# Side-chain changes in a nanobody against the ATP synthase epsilon chain

The target was the ATP synthase epsilon chain from Planctomycetota.

Target sequence: MSIRCVVVTPERTELDREAEFVALPMFDGELGVLNGRAPMIGRLGFGVLRLQTTAGPERYFVDGGFAQVENDLVSILTARAIPVDMLNTDEASKSLADALALPSDTPEQSQIKDAAVRRARGQLRASR

Starting nanobody binder, numbered sequentially: DVQLVESGGGLVQPGGSLRLSCAASGRTFSVIIMGWFRQAPGKEREFIGAILLIDNSTYYALSEKGRFTISRDNSKNTLYLQMNSLRPEDTAVYYCAAPTHLLGIRSGENYWGQGTLVTVSS

The predicted pose of the binder on its target:
């Protein structure tokens, strides 16, 4: 058996699962976790959290945040965790179009736009 | 054994700015994340955002779009919250937290300061 994965948002615990394997969408690449993995903590990207559970694979889009691995516990703090099956490709495409239309005339506007574009692209990839 | 002292609160007019500070002392080597919260009268404590100490990356609650910025002075173990464009709805006691585990930022099972009051009123 071997790994516990707990995902929280600021509002609630979104999932708490036992899994044989967890793939974390870190901001700089995917990171796989099996039992006995060395401790780590890092920044999440906008991507797909994958779990292999005894009931089958589960996939969730996570909206940035942090991930920590310690003592076979994977802890995730994220803004949202959405089952990939609930993502809509048309809605993700509209979100990307809206993000690309955001103003970028100031540094602050550019940062907001860049984050929105990356988020929407992550959602679009996850929806397919 | 981490002690946290928030400061910088006070009375400010709508549209104004404040910078809150949180000084951490004691056994701070085990702290991995620091965060800001607020609590308005009669409401539950609300998460504002957090900073990861290893690389200073930040994470904000979705509702705090662009008005608040979290930063840190590595040399002083001091966490900051820059609040701009303040509104009466931002009136609350502001708290910092310094847990030793990522889930501790949500559970509240770790080090908290006494808070600093921010009042936004014309």
């Amino acid at each position: 058996m071997s790994i516990r994965c707990v995902v929280v948002t600021p509002e609630r615990t979104e999932l708490d699962r036992e899994a044989e394997f967890v793939a974390l969408p870190m901001f700089d690449g995917e990171l796989g976790v099996l039992n006995g993995r060395a401790p780590m903590i890092g920044r999440l990207g906008f991507g797909v959290l994958r779990l292999q559970t005894t009931a089958g694979p589960e996939r969730y889009f996570v909206d940035g945040g942090f991930a920590q691995v310690e003592n076979d516990l994977v802890s995730i703090l994220t803004a949202r965790a959405i089952p990939v099956d609930m993502l809509n490709t048309d809605e993700a495409s509209k979100s990307l179009a809206d993000a690309l239309a955001l103003p970028s005339d100031t540094p602050e506007q550019s940062q907001i736009k860049d984050a929105a574009v990356r988020r929407a692209r992550g959602q679009l990839r996850a929806s397919r | 054994d981490v002690q946290l002292v928030e400061s910088g609160g006070g009375l400010v007019q709508p549209g104004g700015s404040l910078r809150l500070s949180c000084a951490a002392s004691g056994r701070t080597f085990s702290v991995i994340i620091m965060g800001w919260f607020r609590q308005a009268p009669g409401k539950e404590r609300e998460f504002i955002g957090a900073i990861l100490l290893i690389d200073n990356s930040t994470y904000y609650a979705l509702s705090e779009k662009g008005r608040f910025t979290i930063s840190r002075d590595n040399s002083k173990n001091t966490l900051y919250l820059q609040m701009n464009s303040l509104r009466p709805e931002d009136t609350a006691v502001y708290y910092c937290a310094a847990p030793t585990h990522l889930l501790g930022i949500r559970s509240g099972e770790n080090y908290w300061g006494q808070g600093t009051l921010v009042t936004v009123s014309s």

Every structure and effect described here came from a computer model's assessment of the interface, not from measurement.

## Step 1: Leu102 to Ile, Arg106 to Leu, Ser107 to Leu

Together, these changes in the binder's CDR3 loop strengthened predicted binding and gave a new running best. Arg106 had hydrogen-bonded to the backbone of target Thr9 and Glu11, whereas Leu106 lay against target Val8, Thr9, Pro10 and Leu77. Leu107 reached target Val8, where serine had made no steady contact. Ile102 met target Ile41 and kept Gln68, but lost leucine's other contacts and its backbone hydrogen bond. Added nonpolar contact may have outweighed the lost bonds, though no single change could be credited.

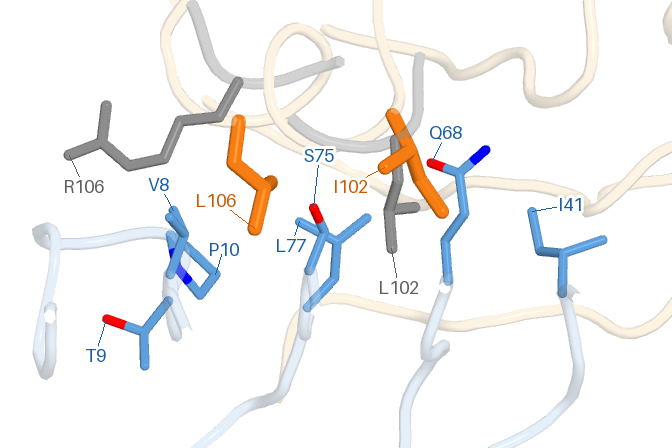
Leu102 to Ile and Arg106 to Leu near target Val8, Pro10, Ile41 and Gln68, with old side chains gray, new ones orange and target residues blue. Here and below, any dashes link polar atoms that lie close in one sampled model; some don't hold up in repeat predictions, and the text doesn't count them.

## Step 2: Ile32 to Leu, Leu106 to Phe

This pair made the design more likely to bind, by the model, and was carried forward. Both positions kept their partners: target Ile41 for Leu32 in CDR1, and target Val8, Thr9, Pro10 and Leu77 for Phe106. A flat ring may have covered that largely nonpolar patch more fully, but its effect was not separated from that of Leu32.

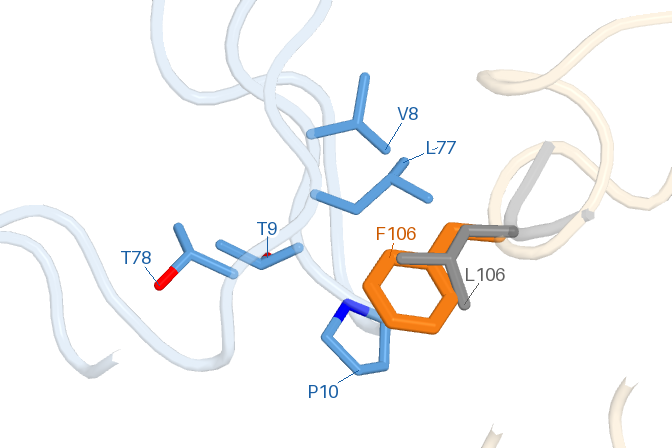
Leu106 to Phe beside target Val8, Thr9, Pro10 and Leu77.

## Step 3: Leu52 to Ile, Ile54 to Tyr, Ile102 to Leu

Predicted binding was much weaker with these changes, and the running best stood. In CDR2, Ile52 kept target Ile41 and Phe66 but lost Gly42, while Tyr54 rested on target Ile41, which isoleucine had only grazed. Leu102 traded target Ile41 and Gln68 for Phe66, Ala67 and Ser75. Disturbed packing around target Ile41 was a plausible cause, since all three changes involved that area.

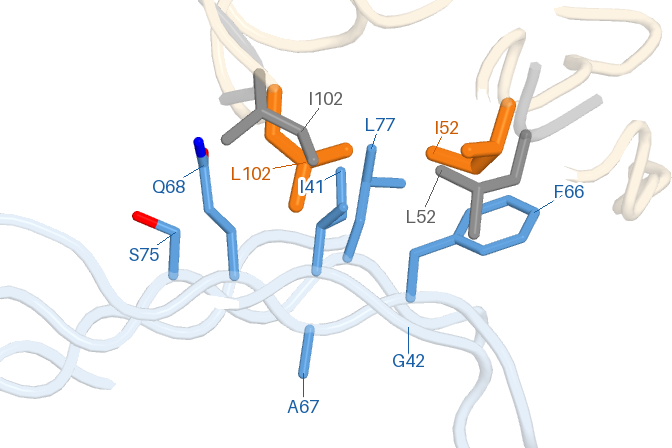
Ile102 to Leu and Leu52 to Ile near target Ile41, Gly42, Phe66 and Gln68.

## Step 4: Ala50 to Tyr, Ser57 to Gln

By the model, this CDR2 variant was far less likely to bind, and it was dropped. Ala50 had only brushed target Phe66; Tyr50 reached target Leu77, and Gln57 added a hydrogen bond to serine's partner, target Arg43. However, binder Ile33 lost target Phe66, and binder Leu52 lost target Ile41 and Gly42. The larger side chains seemed to gain contacts at their neighbours' expense.

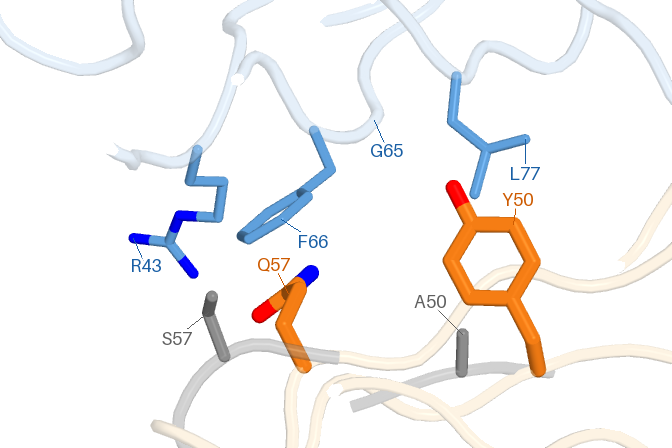
Ser57 to Gln and Ala50 to Tyr near target Arg43, Phe66 and Leu77.

## Step 5: Ile102 to Pro, Phe106 to Gly

These changes greatly weakened predicted binding and were discarded. In the running best, Ile102 touched target Ile41, Gln68 and Leu77, and Phe106 covered the patch around target Pro10. The variant could not be placed reliably, so its contacts were unknown. Glycine removed the ring and proline restricted the backbone, either of which could have unsettled CDR3.

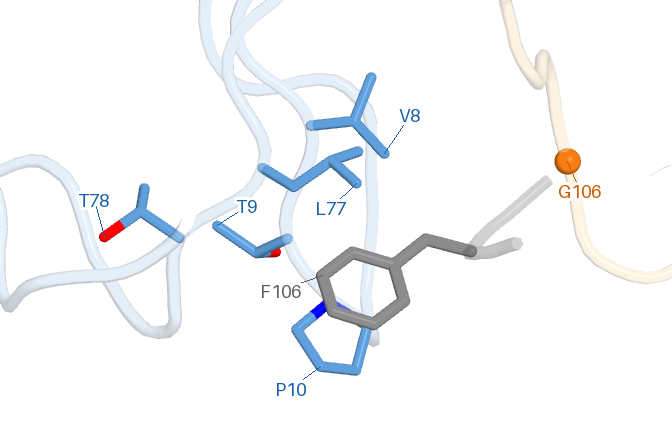
Phe106 to Gly, overlaid on the earlier design's pose, near target Val8, Pro10 and Leu77.

## Step 6: Ile33 to Met, Leu52 to Met

With two methionines, the model found binding much less likely, and neither was kept. Ile33 in CDR1 and Leu52 in CDR2 had both leaned on target Phe66, but no dependable arrangement emerged for the variant. Methionine is also nonpolar, yet longer and more flexible, suggesting that shape mattered at one or both positions.

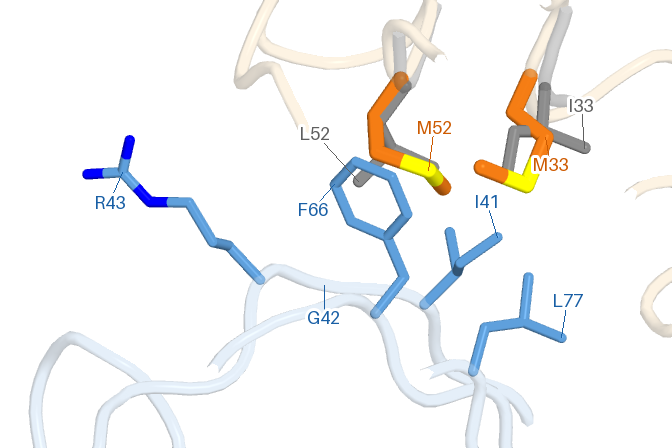
Leu52 to Met and Ile33 to Met, overlaid on the earlier design's pose, near target Ile41, Gly42 and Phe66.

## Step 7: Phe106 to Trp

This single change made predicted binding far weaker, so phenylalanine stayed. Both leucine and phenylalanine had fitted against target Val8, Thr9, Pro10 and Leu77, but with tryptophan the binder's position became uncertain. The double ring was probably too large or awkwardly shaped for this site.

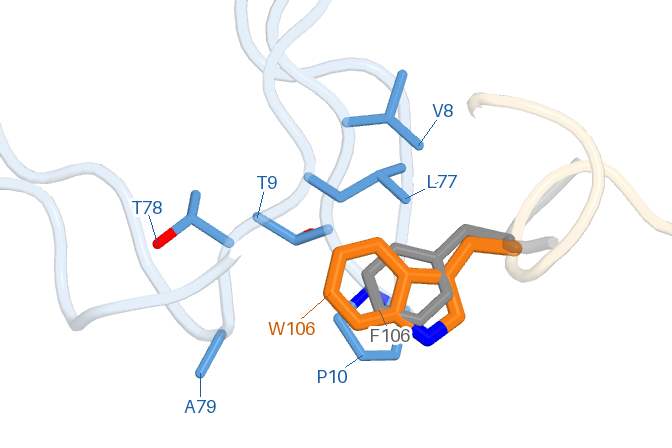
Phe106 to Trp beside target Val8, Pro10, Leu77 and Thr78.

## Step 8: Ser57 to Trp, Tyr59 to Lys, Leu103 to Asn

The model rated this trio far less likely to bind, leaving the running best in place. Tyr59 in CDR2 had lain across target Gly64, Gly65, Phe66, Thr78 and Ala79, hydrogen-bonding to the backbone of target Asp63 and Ala79. Leu103 had covered target Val6, Val8 and Ser75, and Ser57 had touched target Arg43. The new contacts could not be trusted, but charged or polar groups on nonpolar patches, or bulk at position 57, could have caused the loss.

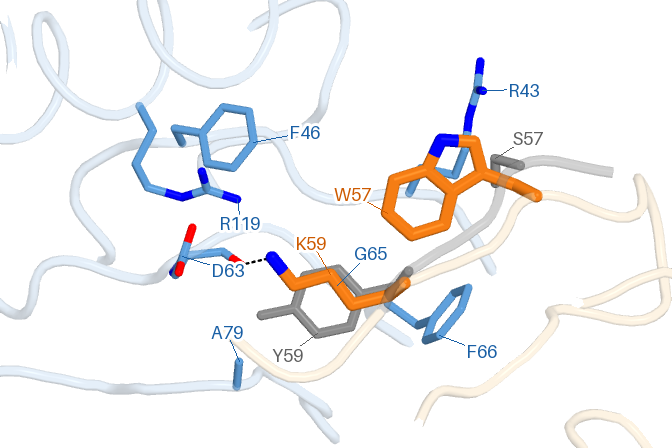
Tyr59 to Lys and Ser57 to Trp near target Arg43, Asp63, Phe66 and Ala79.

## Step 9: Ile54 to Val, Tyr59 to Asp, Leu103 to Lys

Predicted binding fell sharply with these changes, and they were set aside. The model gave no reliable complex. Ile54 had scarcely met target Ile41, so the likelier causes were the charges replacing the ring on target Phe66 and the leucine on target Val6 and Val8. Burying a charge without a partner is generally costly.

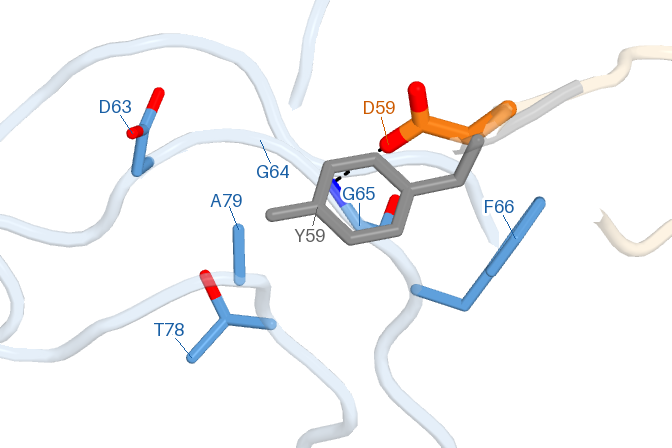
Tyr59 to Asp beside target Asp63, Gly65, Phe66 and Ala79.

## Step 10: Ile102 to Leu, Ile105 to Val

This CDR3 pair weakened predicted binding and was not retained. Leu102 lost target Ile41 while adding Phe66, Ala67 and Ser75, and Val105 still touched target Leu77, as isoleucine had. A wider spread of contacts did not mean a better predicted fit, and the contacts did not reveal which change was responsible.

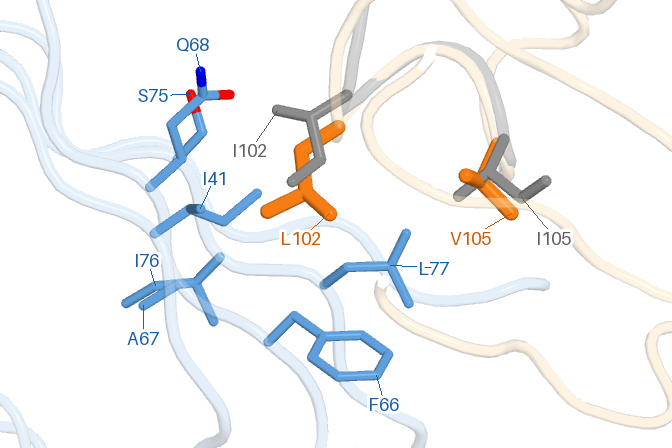
Ile102 to Leu and Ile105 to Val near target Ile41, Phe66, Gln68 and Leu77.

## Step 11: Ile105 to Val

Alone, this change left the design much less likely to bind, by the model, so isoleucine remained. Ile105 had rested on target Leu77, and with one methyl group fewer the binder had no trustworthy placement. That methyl may have supported packing there. The loss was larger than in step 10, suggesting that Leu102 had partly compensated for the shorter side chain.

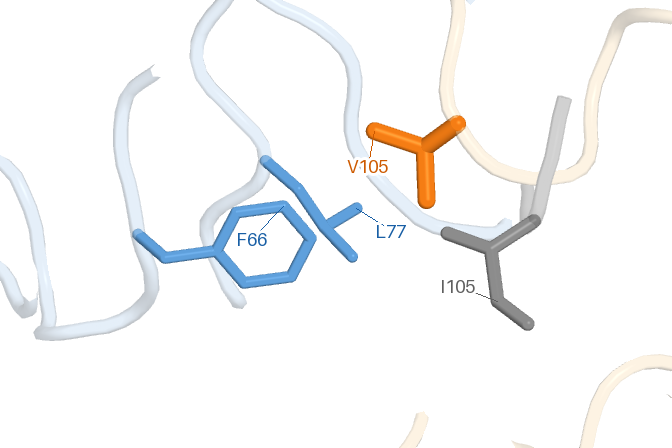
Ile105 to Val beside target Phe66 and Leu77.

## Step 12: Ala50 to Phe, Thr58 to Ile

Weaker predicted binding followed these CDR2 changes, and the running best held. Phe50 reached target Phe66 and Leu77, while Ile58 lost threonine's faint contact with target Phe66. Binder Ile33, Leu52 and Tyr59 lost target Phe66, Gly42 and Thr78, respectively. As in step 4, a ring at position 50 appeared to displace its neighbours, although neither ring was tested alone.

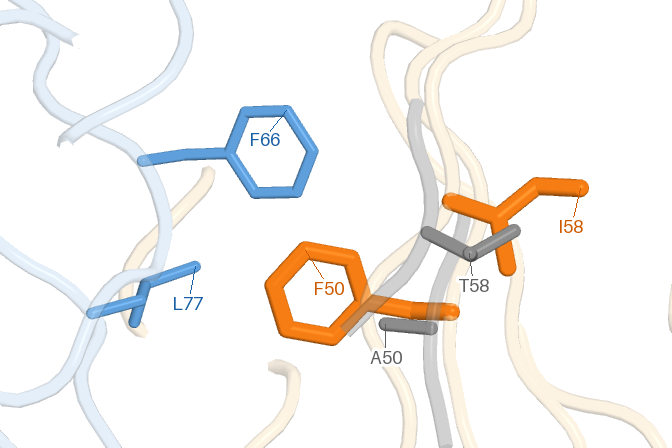
Ala50 to Phe and Thr58 to Ile near target Phe66 and Leu77.

## Step 13: Thr58 to Met, Leu107 to Ser

Binding became far less likely in the model, and both changes were dropped. Met58, like threonine, only skimmed target Phe66. Ser107 gave up leucine's contact with target Val8, and binder Ile102 shifted from target Ile41 to Phe66. Losing nonpolar cover on Val8 was the more plausible cause, consistent with step 1, though Met58 could not be excluded.

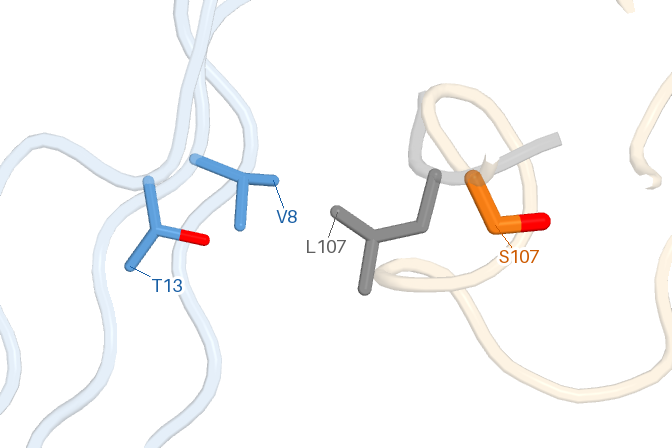
Leu107 to Ser beside target Val8 and Thr13.

## Step 14: Ile102 to Leu, Phe106 to Leu

Leucine at both positions gave weaker predicted binding and was not carried forward. Leu102 exchanged target Ile41 for Ser75, while Leu106 kept phenylalanine's partners. Binder Tyr59 lost target Gly64, and one of its hydrogen bonds moved from the backbone of target Asp63 to Thr78. The result fitted a preference for Phe106, as step 2 had suggested, without isolating it.

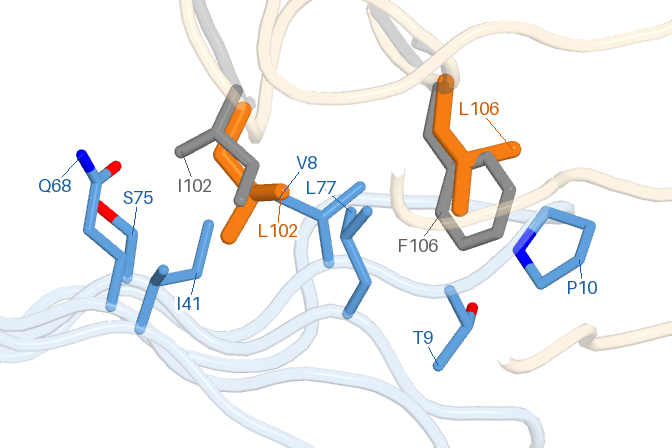
Phe106 to Leu and Ile102 to Leu near target Val8, Pro10, Ile41 and Leu77.

## Step 15: Tyr59 to Trp

This change strengthened predicted binding and became part of the running best. Trp59 kept target Gly65, Phe66, Thr78 and Ala79 and gained Leu77, while losing target Gly64 and tyrosine's hydrogen bonds to the target backbone. Broader aromatic packing apparently outweighed those bonds, at a site that seemed to have room for the ring that position 106 had not tolerated.

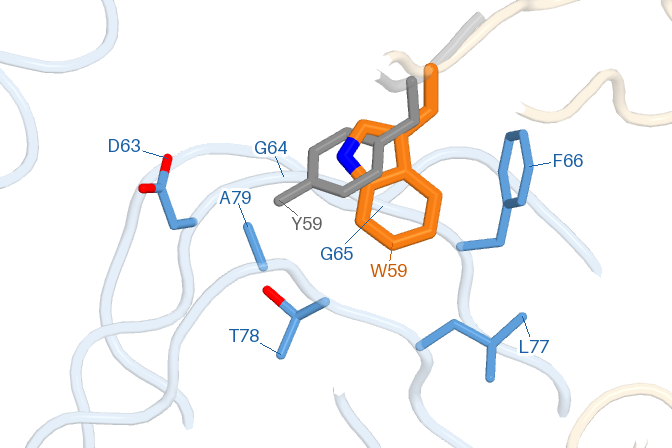
Tyr59 to Trp beside target Gly65, Phe66, Leu77 and Ala79.

## The final design and what the predictions favored

The step 15 design was the best overall, and far more likely to bind than the start, by the model. It carried Ile32 to Leu, Tyr59 to Trp, Leu102 to Ile, Arg106 to Phe and Ser107 to Leu.

Final sequence: DVQLVESGGGLVQPGGSLRLSCAASGRTFSVLIMGWFRQAPGKEREFIGAILLIDNSTWYALSEKGRFTISRDNSKNTLYLQMNSLRPEDTAVYYCAAPTHILGIFLGENYWGQGTLVTVSS

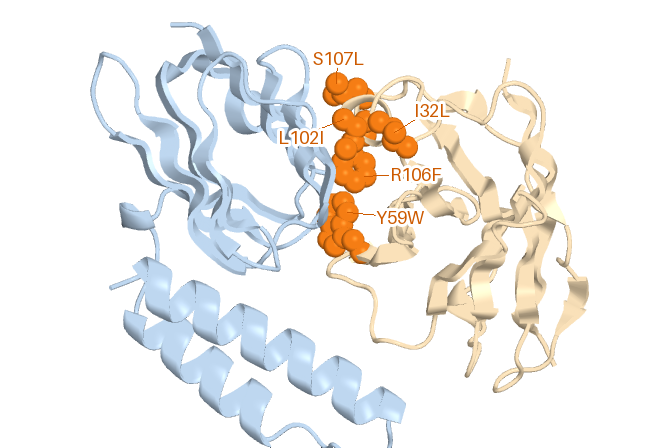
The final complex, with the target pale blue, the binder pale orange and side chains that differ from the start as orange spheres.

The predictions favored closely fitted nonpolar side chains over the target's strands. Single changes gave the clearest evidence: tryptophan over tyrosine at binder position 59, across target Phe66 and Leu77; phenylalanine over tryptophan at 106, by target Val8 and Pro10; and isoleucine over valine at 105, on target Leu77.

Combined changes more tentatively supported branched nonpolar residues: binder Leu32, Ile33, Leu52 and Ile102 around target Ile41 and Phe66, and binder Leu103 and Leu107 on target Val8. The binder's framework residues Phe47 and Leu62 also made contact but were never varied.

The predictions disfavored variants with rings at binder position 50, methionines at 33 and 52, proline at 102 with glycine at 106, or charged or small polar residues at 59, 103 and 107. Matching each side chain's size and shape to its patch appeared to matter more than adding hydrogen bonds or bulk.